# Shaping a minibinder for ribosomal protein uL10

How does a small helical protein grip a surface where greasy side chains lie among charges and exposed backbone? Burying hydrocarbon is generally favorable, but a polar group stripped of water needs a new partner. This is the problem posed by our site on the large ribosomal subunit protein uL10 from a Deltaproteobacteria bacterium. All structures and binding outcomes here are computed predictions, not measurements.

Target sequence: MNRQEKSQVVSKFHEKFARAKMAALIDFRGLTVSEATTVRNMLRETESEYHVLKNTLAKLALKDTMLEAVEEDFRGPTAVALTDFDPVGCAKALLQFAKKNEKFQLKAAVVEGKRIDREGIEALSKLPDKEVLLAQLLGVIQAPAARLLAQINAPASQIVGVLQARIDEEKEAGTEAEASA

Starting binder: SSPLMIKIIILMLQLRAMMKGKDTPEFNELMERAKKYYEELENTDDPERQGEILMEIQSLMLQMFEIIN

Structure prediction before any mutation:
């Protein structure tokens, strides 16, 4: 590939990387052409793209994009799955294929400018029931209170008192934060 | 990024996915406000301010959840 062809490829992928809402990095070593076609078709169903690009070219193309967060993950044979629209669907498709093919290994992904590991991709892929989602949303702040309750091995009346004191502390903390801001 | 920050990103993406492409202007406004608080959270080192921002993000995500239902 000559210099002009490399520059055109870098420019093309820079535009794709800049537009992407999610990018996932895959070790595809040993994947056959038939298997690559299969994963490409599965990803297309979620409006996702699957590309194999030399790491040197990918590292040039990712400059000034959110994929800088995964620059160091471009090591060895690396493919990129991109989506502009559906990170959850993309993550599901990637995991379904990886479950069937041990050679297809998810390294990392970037979504909303943040690097996530394989466990994060798995969590992203799971669209929970509404009740489970509500519980997770409520858990964003209440995890410290829940841990405190688990540490208290006390009768129900004492537990109620601790919860009321925690609510009062949150009101006081909110007032102090406003004053200090 | 901390595990909590990643969890919040995943929750916001799951909320948008549950709209199934039927995003309303109201939902989109709440999401953009949540993203702005998320950016502020990343740049804030004060624990009390961090707690305030987390409460705002949670409130916005719960409002988005109500729209889905």
């Amino acid at each position: 590939m000559n210099r002009q062809e490399k520059s055109q490829v870098v420019s093309k992928f820079h535009e794709k990387f800049a537009r992407a809402k999610m990018a996932a990095l895959i070790d595809f070593r040993g994947l056959t052409v038939s298997e690559a076609t299969t994963v490409r078709n599965m990803l297309r169903e979620t409006e996702s793209e699957y590309h194999v690009l030399k790491n040197t070219l990918a590292k040039l193309a990712l400059k000034d994009t959110m994929l800088e967060a995964v620059e160091e993950d471009f090591r060895g044979p690396t493919a990129v799955a991109l989506t502009d629209f559906d990170p959850v669907g993309c993550a599901k498709a990637l995991l379904q294929f990886a479950k069937k093919n041990e050679k297809f290994q998810l390294k990392a992904a970037v979504v909303e400018g943040k690097r996530i590991d394989r466990e994060g991709i798995e969590a992203l892929s799971k669209l929970p029931d509404k009740e489970v989602l509500l519980a997770q949303l409520l858990g964003v702040i209440q995890a410290p209170a829940a841990r405190l309750l688990a540490q208290i091995n006390a009768p129900a009346s004492q537990i109620v008192g601790v919860l009321q004191a925690r609510i009062d502390e949150e009101k006081e903390a909110g007032t102090e934060a406003e004053a200090s801001a | 990024s901390s595990p909590l920050m990643i969890k919040i990103i995943i929750l916001m993406l799951q909320l948008r996915a549950m709209m199934k492409g039927k995003d309303t202007p109201e939902f989109n406004e709440l999401m953009e406000r949540a993203k702005k608080y998320y950016e502020e959270l990343e740049n804030t080192d004060d624990p009390e301010r961090q707690g305030e921002i987390l409460m705002e993000i949670q409130s916005l995500m719960l409002q988005m959840f109500e729209i889905i239902n």

The binder has 69 residues in three helices. Helix 1 lies against target residues including V88, V111, L124 and L127. Helix 2 forms salt bridges with target E112 and K114, and helix 3 follows the target from K130 to I141. Each variant is made from, and compared with, the best design so far, called the parent sequence.

## 1. D46E/E48G

Problem: What follows from D46E/E48G, which lengthens an acid in a binder loop and removes another from helix 3?

Solution: Predicted affinity is about the same, and the parent sequence stays. Binder D46 only grazes target S180, and E46 finds no steady partner. Binder E48 brushes target E176, A177 and S180, while G48 brushes I152. The pose shifts and binder M55 meets target A145, but the original acids seem to contribute little.

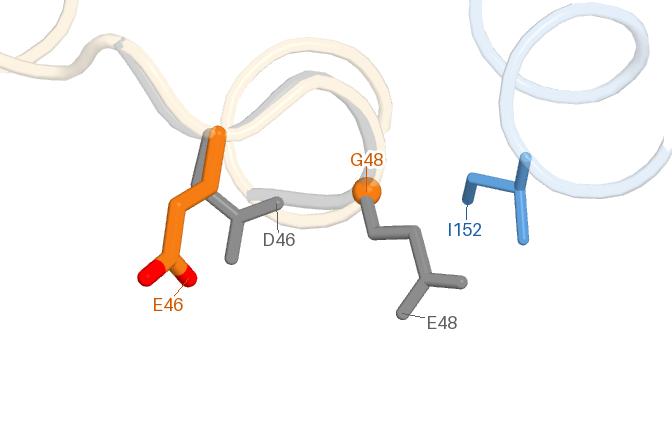
D46E/E48G near target I152, with old side chains in gray, new ones in orange and target residues in blue. Here and below, any dashes link polar atoms that lie close in one sampled model; the text follows the consensus of the predictions, so the two can differ.

## 2. M19A/Q58R

Problem: How does the binder fare with M19A/Q58R, a trim in helix 1 and a positive charge in helix 3?

Solution: The modelled interaction gets weaker, so neither substitution is kept. Binder Q58 hydrogen-bonds to the backbone of target L137 and L138 and rests against I141. Arginine keeps only the I141 contact. The lost bonds are a plausible cause, but M19A may share the cost, although neither residue at 19 steadily touches the target.

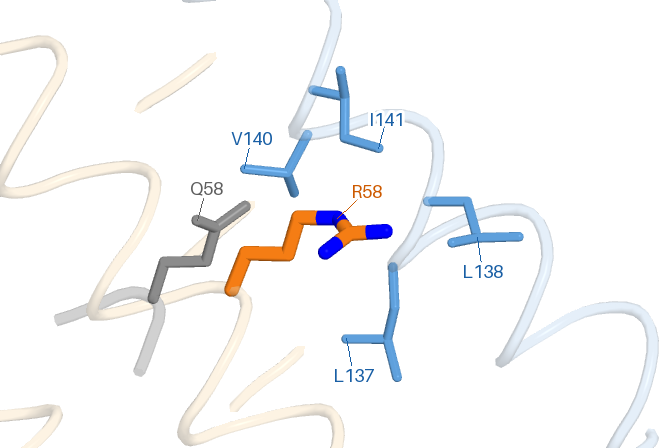
Q58R beside target L137, L138, V140 and I141.

## 3. M61Y/F65M

Problem: Suppose helix 3 gains one ring and loses another through M61Y/F65M. What happens?

Solution: Predicted affinity falls sharply. Binder Y61 still touches target L137. M65 keeps the contacts of F65 with target K130, L133 and L134, adding a hydrogen bond from its backbone to K130, but loses L137. As the pose shifts, binder L15 and the Q58 hydrogen bond also let go of L137. Poorer coverage of that leucine may explain why the pair is costly.

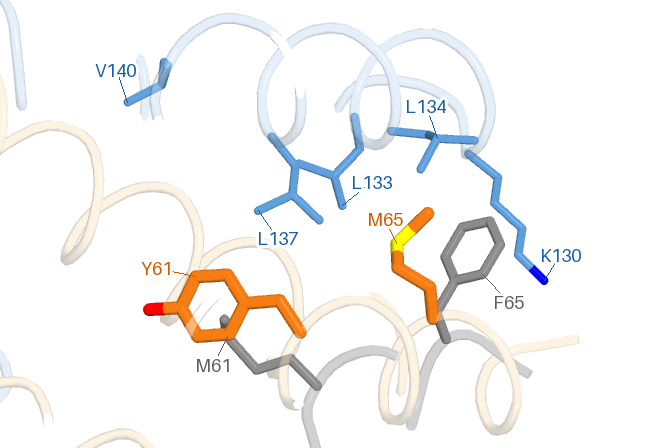
M61Y/F65M with target K130, L133, L134 and L137.

## 4. L11N

Problem: What does L11N, an amide in place of hydrocarbon, do in helix 1?

Solution: It is computed to be highly unfavorable. Binder L11 sits against target Q136 and L137, whereas the asparagine variant cannot be placed reliably. The amide probably pays for leaving water without replacing the nonpolar packing.

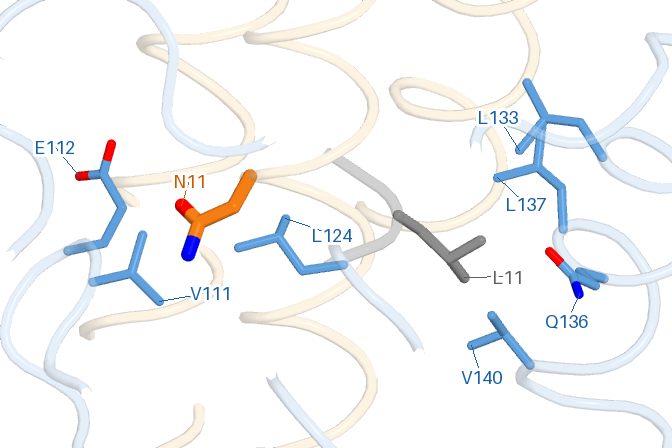
L11N among target residues including L133, Q136, L137 and V140.

## 5. M61S/N69L

Problem: Where does M61S/N69L, altering helix 3 and the binder's last residue, leave the design?

Solution: It comes out behind in the prediction. Binder S61 still touches target L137, and L69 touches target K130 without the hydrogen bond that N69 makes. The binder shifts, gaining contacts with target V140 while its Q58 loses the backbone hydrogen bonds. Either substitution could be responsible.

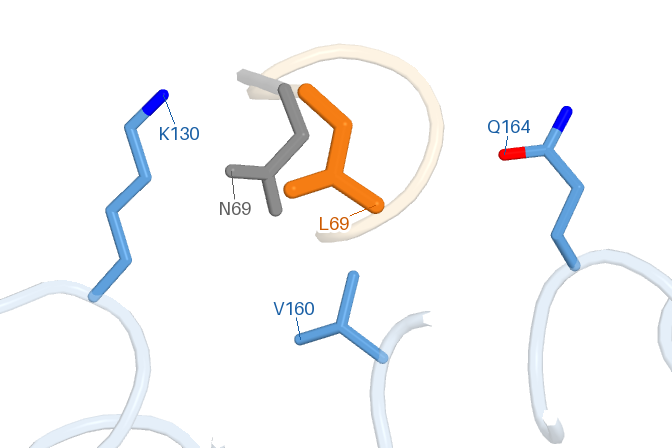
N69L with target K130, V160 and Q164.

## 6. S1W

Problem: What is the effect of S1W, a large ring at the binder's N-terminus?

Solution: Predicted affinity falls. Binder S1 skims target K114, and tryptophan makes no lasting contact. So small a change at the interface does not explain the loss.

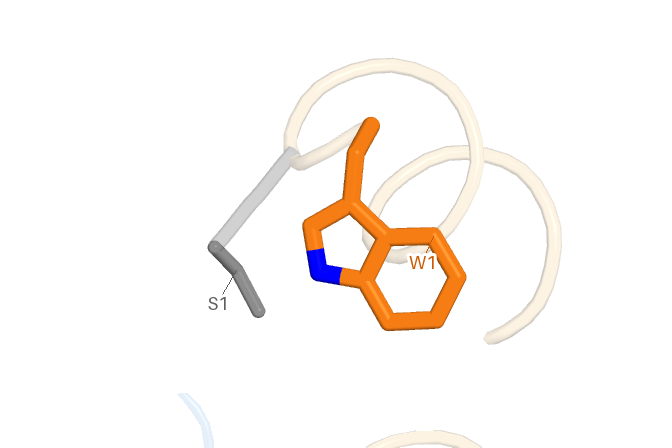
S1W, with no target residue near enough to draw.

## 7. A17I

Problem: How does helix 1 respond when A17I enlarges a nonpolar side chain?

Solution: The modelled interaction gets much weaker. The methyl group of binder A17 nestles against target V88 and L127, and with isoleucine no dependable arrangement emerges. The space is probably too tight for a branched side chain.

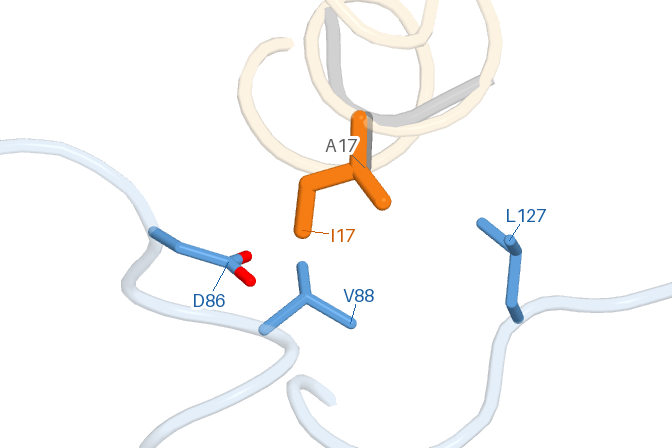
A17I beside target D86, V88 and L127.

## 8. L13F/Q58F

Problem: What if L13F/Q58F puts phenylalanine into both helix 1 and helix 3?

Solution: The variant lands far behind in the prediction, and the starting design remains the parent sequence. Binder L13 fits against target V111 and L124, while Q58 bonds to the target backbone. With both replaced, the binder's placement is uncertain. Crowding at 13, lost hydrogen bonds at 58, or both could account for this.

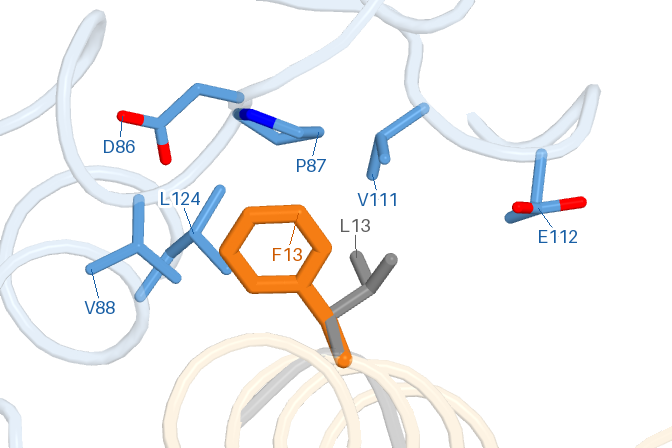
L13F among target P87, V88, V111, E112 and L124.

## 9. N69Y

Problem: What does N69Y do at the binder's C-terminus?

Solution: Predicted affinity rises, and this variant becomes the parent sequence. Tyrosine gives up the hydrogen bond to target K130 but still lies against that residue. The pose adjusts, and binder M18 loses touch with K130. A broad ring may suit the hydrocarbon stem of lysine, though the contacts alone do not establish why the trade pays.

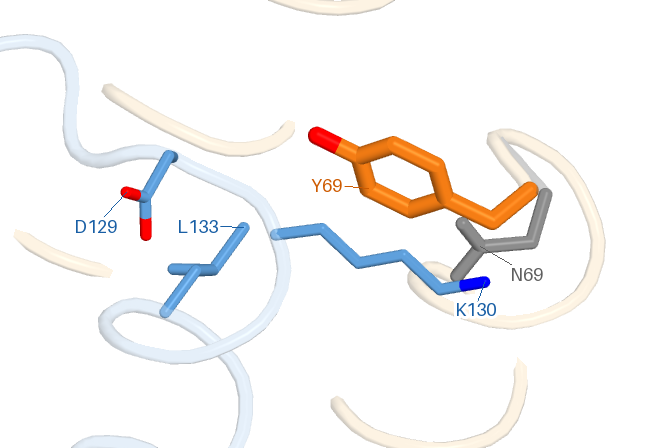
N69Y beside target D129, K130 and L133.

## 10. M19A/Y69N

Problem: How does M19A/Y69N, which trims helix 1 and restores the terminal asparagine, compare?

Solution: It is computed to be strongly unfavorable, so Y69 stays. The tyrosine against target K130 is gone, and no trustworthy pose remains. This variant is simply the starting design plus M19A, which suggests that binder M19 matters despite lacking a steady target contact, perhaps by supporting the fold.

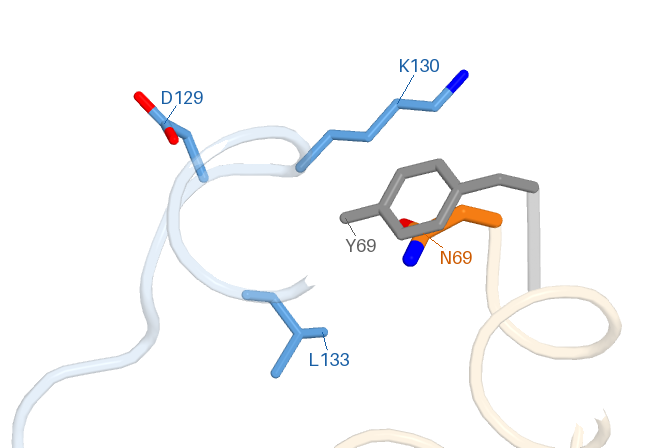
Y69N with target D129, K130 and L133.

## 11. Q58F

Problem: What happens when Q58F is made alone in helix 3?

Solution: The modelled interaction weakens, and glutamine is retained. Binder F58 touches target L137, L138 and I141, but its ring cannot hydrogen-bond to their backbone. Binder L62 also loses its hold on L137 and L138. Even among greasy side chains, target backbone appears to need a polar partner.

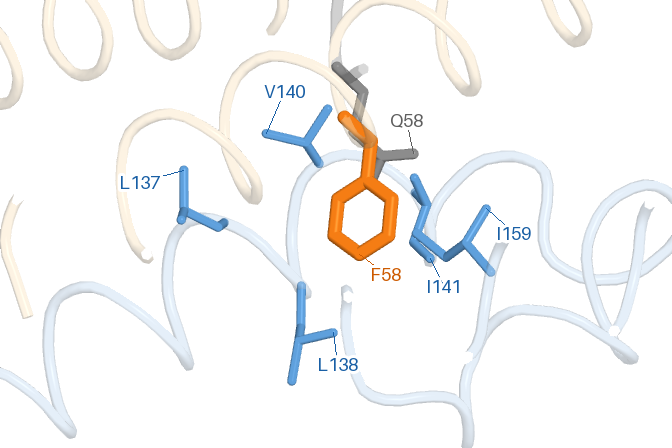
Q58F near target L137, L138, V140 and I141.

## 12. I6V/L13R

Problem: What comes of I6V/L13R, which shortens one helix 1 side chain and gives another a charge?

Solution: Predicted affinity drops steeply, and the binder finds no convincing position. In the parent sequence, I6 only brushes target R115 and I116, while L13 presses on V111 and L124. Forcing a charge against those nonpolar residues is the likelier cause, although the substitutions are not tested separately.

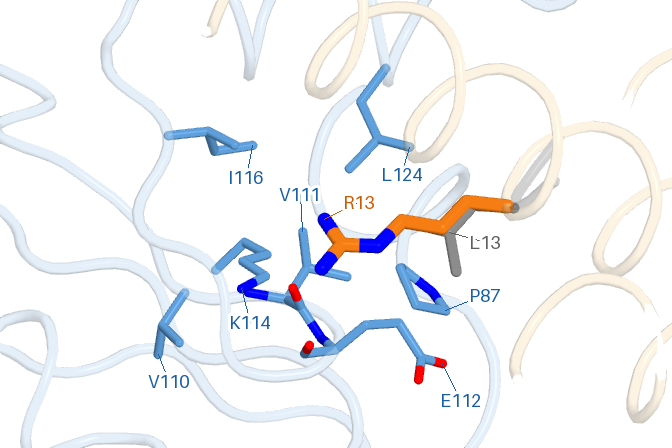
L13R among target V111, E112, K114, I116 and L124.

## 13. I9L/Y38H

Problem: How does the design respond to I9L/Y38H, an isomer swap in helix 1 and a smaller ring in helix 2?

Solution: It comes out ahead in the prediction, and both substitutions join the parent sequence. Binder I9 touches target E112, whereas L9 reaches V111 and K114. Binder Y38 leans on K114, which H38 merely grazes. Leucine's branching may fit this patch better, but the gain can only be assigned to the pair.

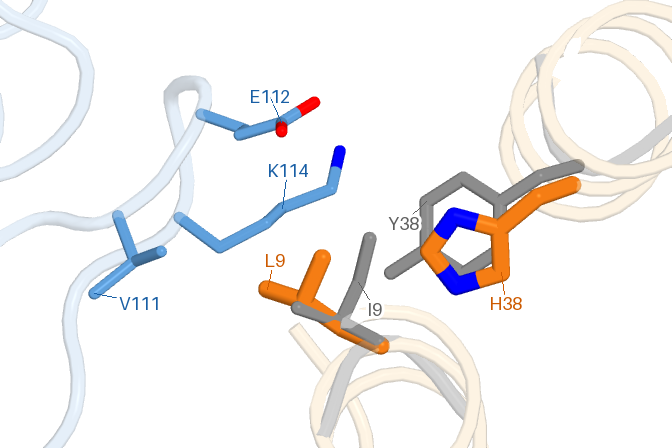
I9L/Y38H with target V111, E112 and K114.

## 14. Q63N

Problem: What does Q63N, one methylene shorter, do in helix 3?

Solution: The modelled interaction is essentially unchanged, and the substitution is not kept. Binder Q63 touches target V160, while N63 has no steady partner. Binder M55 also loses target R166 and I167, so these contacts seem to carry little weight.

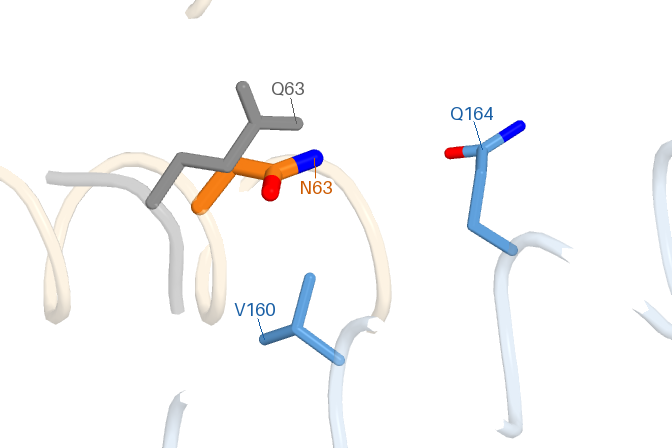
Q63N near target V160 and Q164.

## 15. Q14F

Problem: What results when Q14F exchanges an amide for an aromatic ring in helix 1?

Solution: The modelled interaction gets stronger, and F14 enters the parent sequence. Binder Q14 hydrogen-bonds to the backbone of target A123 and K126 and touches L127. Phenylalanine instead settles among V88, L124, K126, L127, P128 and L133. Binder L15 gains target L137, while binder I10 loses G120 and A123. Filling this largely nonpolar hollow apparently outweighs the lost bonds, unlike the same exchange at 58.

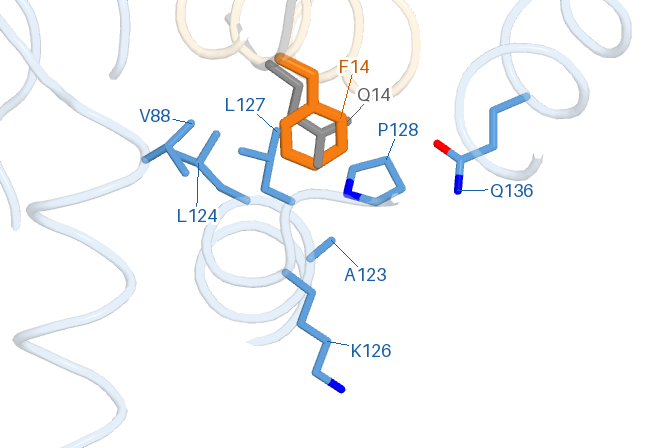
Q14F among target V88, A123, L124, K126, L127 and P128.

## 16. G51M

Problem: What if G51M adds a long, flexible side chain to helix 3?

Solution: Predicted affinity holds roughly level, and the parent sequence stands. Binder G51 has no stable target contact, while M51 reaches target P144. That touch may be too peripheral to matter.

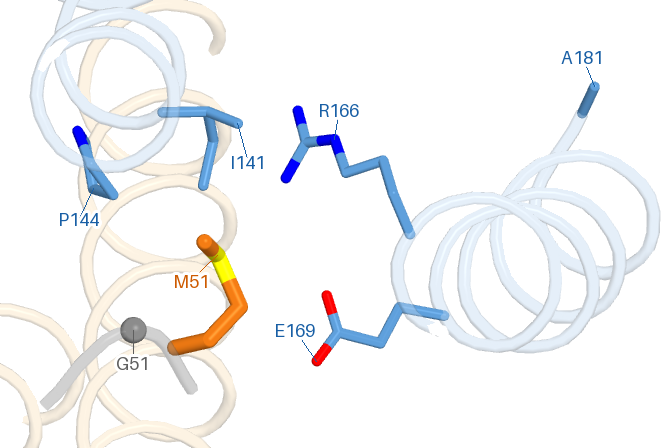
G51M with target I141, P144 and R166.

## 17. I8Y/L13F

Problem: How do two aromatic substitutions in helix 1, I8Y/L13F, play out?

Solution: The pair is computed to be very unfavorable and is dropped. Binder Y8 keeps the contact with target V140 and adds a hydrogen bond to its backbone. F13 keeps target V111 and L124 and adds E112. Yet the pose shifts, and binder A17 parts from target V88. Both variants containing L13F fare badly, hinting that the ring is too bulky, though neither isolates it.

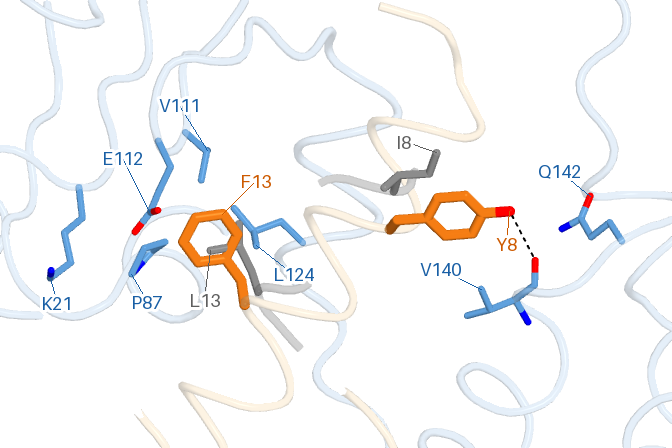
I8Y/L13F with target V111, E112, L124 and V140.

## What this target wants from a binder

The best design is variant 15, which carries I9L/Q14F/Y38H/N69Y. It comes out far ahead of the start in the prediction, with a confidently modelled interface.

Final sequence: SSPLMIKILILMLFLRAMMKGKDTPEFNELMERAKKYHEELENTDDPERQGEILMEIQSLMLQMFEIIY

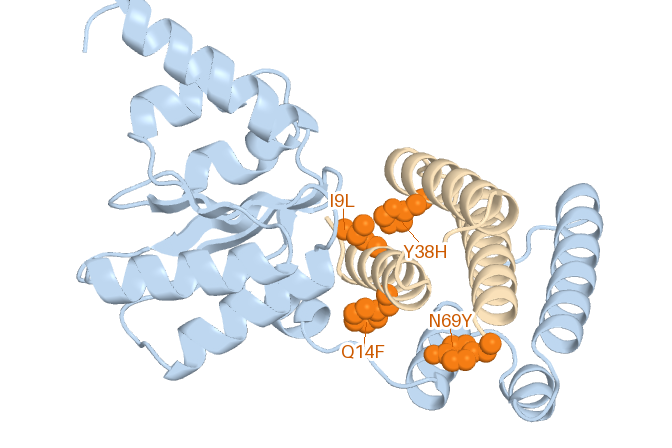
The whole final complex, with the target in pale blue, the binder in pale orange and the I9L/Q14F/Y38H/N69Y side chains as orange spheres.

The predictions favor a nonpolar face on binder helix 1 with carefully matched sizes: phenylalanine at 14 in the hollow around target L124 and L127, leucine at 11 against Q136 and L137, and small alanine at 17 against V88. Leucine appears to suit 13, and L9 with H38 is favored as a pair near target K114.

On helix 3, they favor glutamine at 58 to bond with the target backbone, and probably M61 and F65 to cover target L137. Tyrosine suits position 69, beside target K130. The salt bridges from binder K35 and E42 to target E112 and K114 persist, but are untested.

The predictions argue against a polar amide at 11, bulk at 17, phenylalanine at 58 and tryptophan at 1. Less directly, they warn against a ring or charge at 13 and against trimming M19. Added hydrocarbon is expected to help where the target has room for it and the packing repays any hydrogen bonds given up.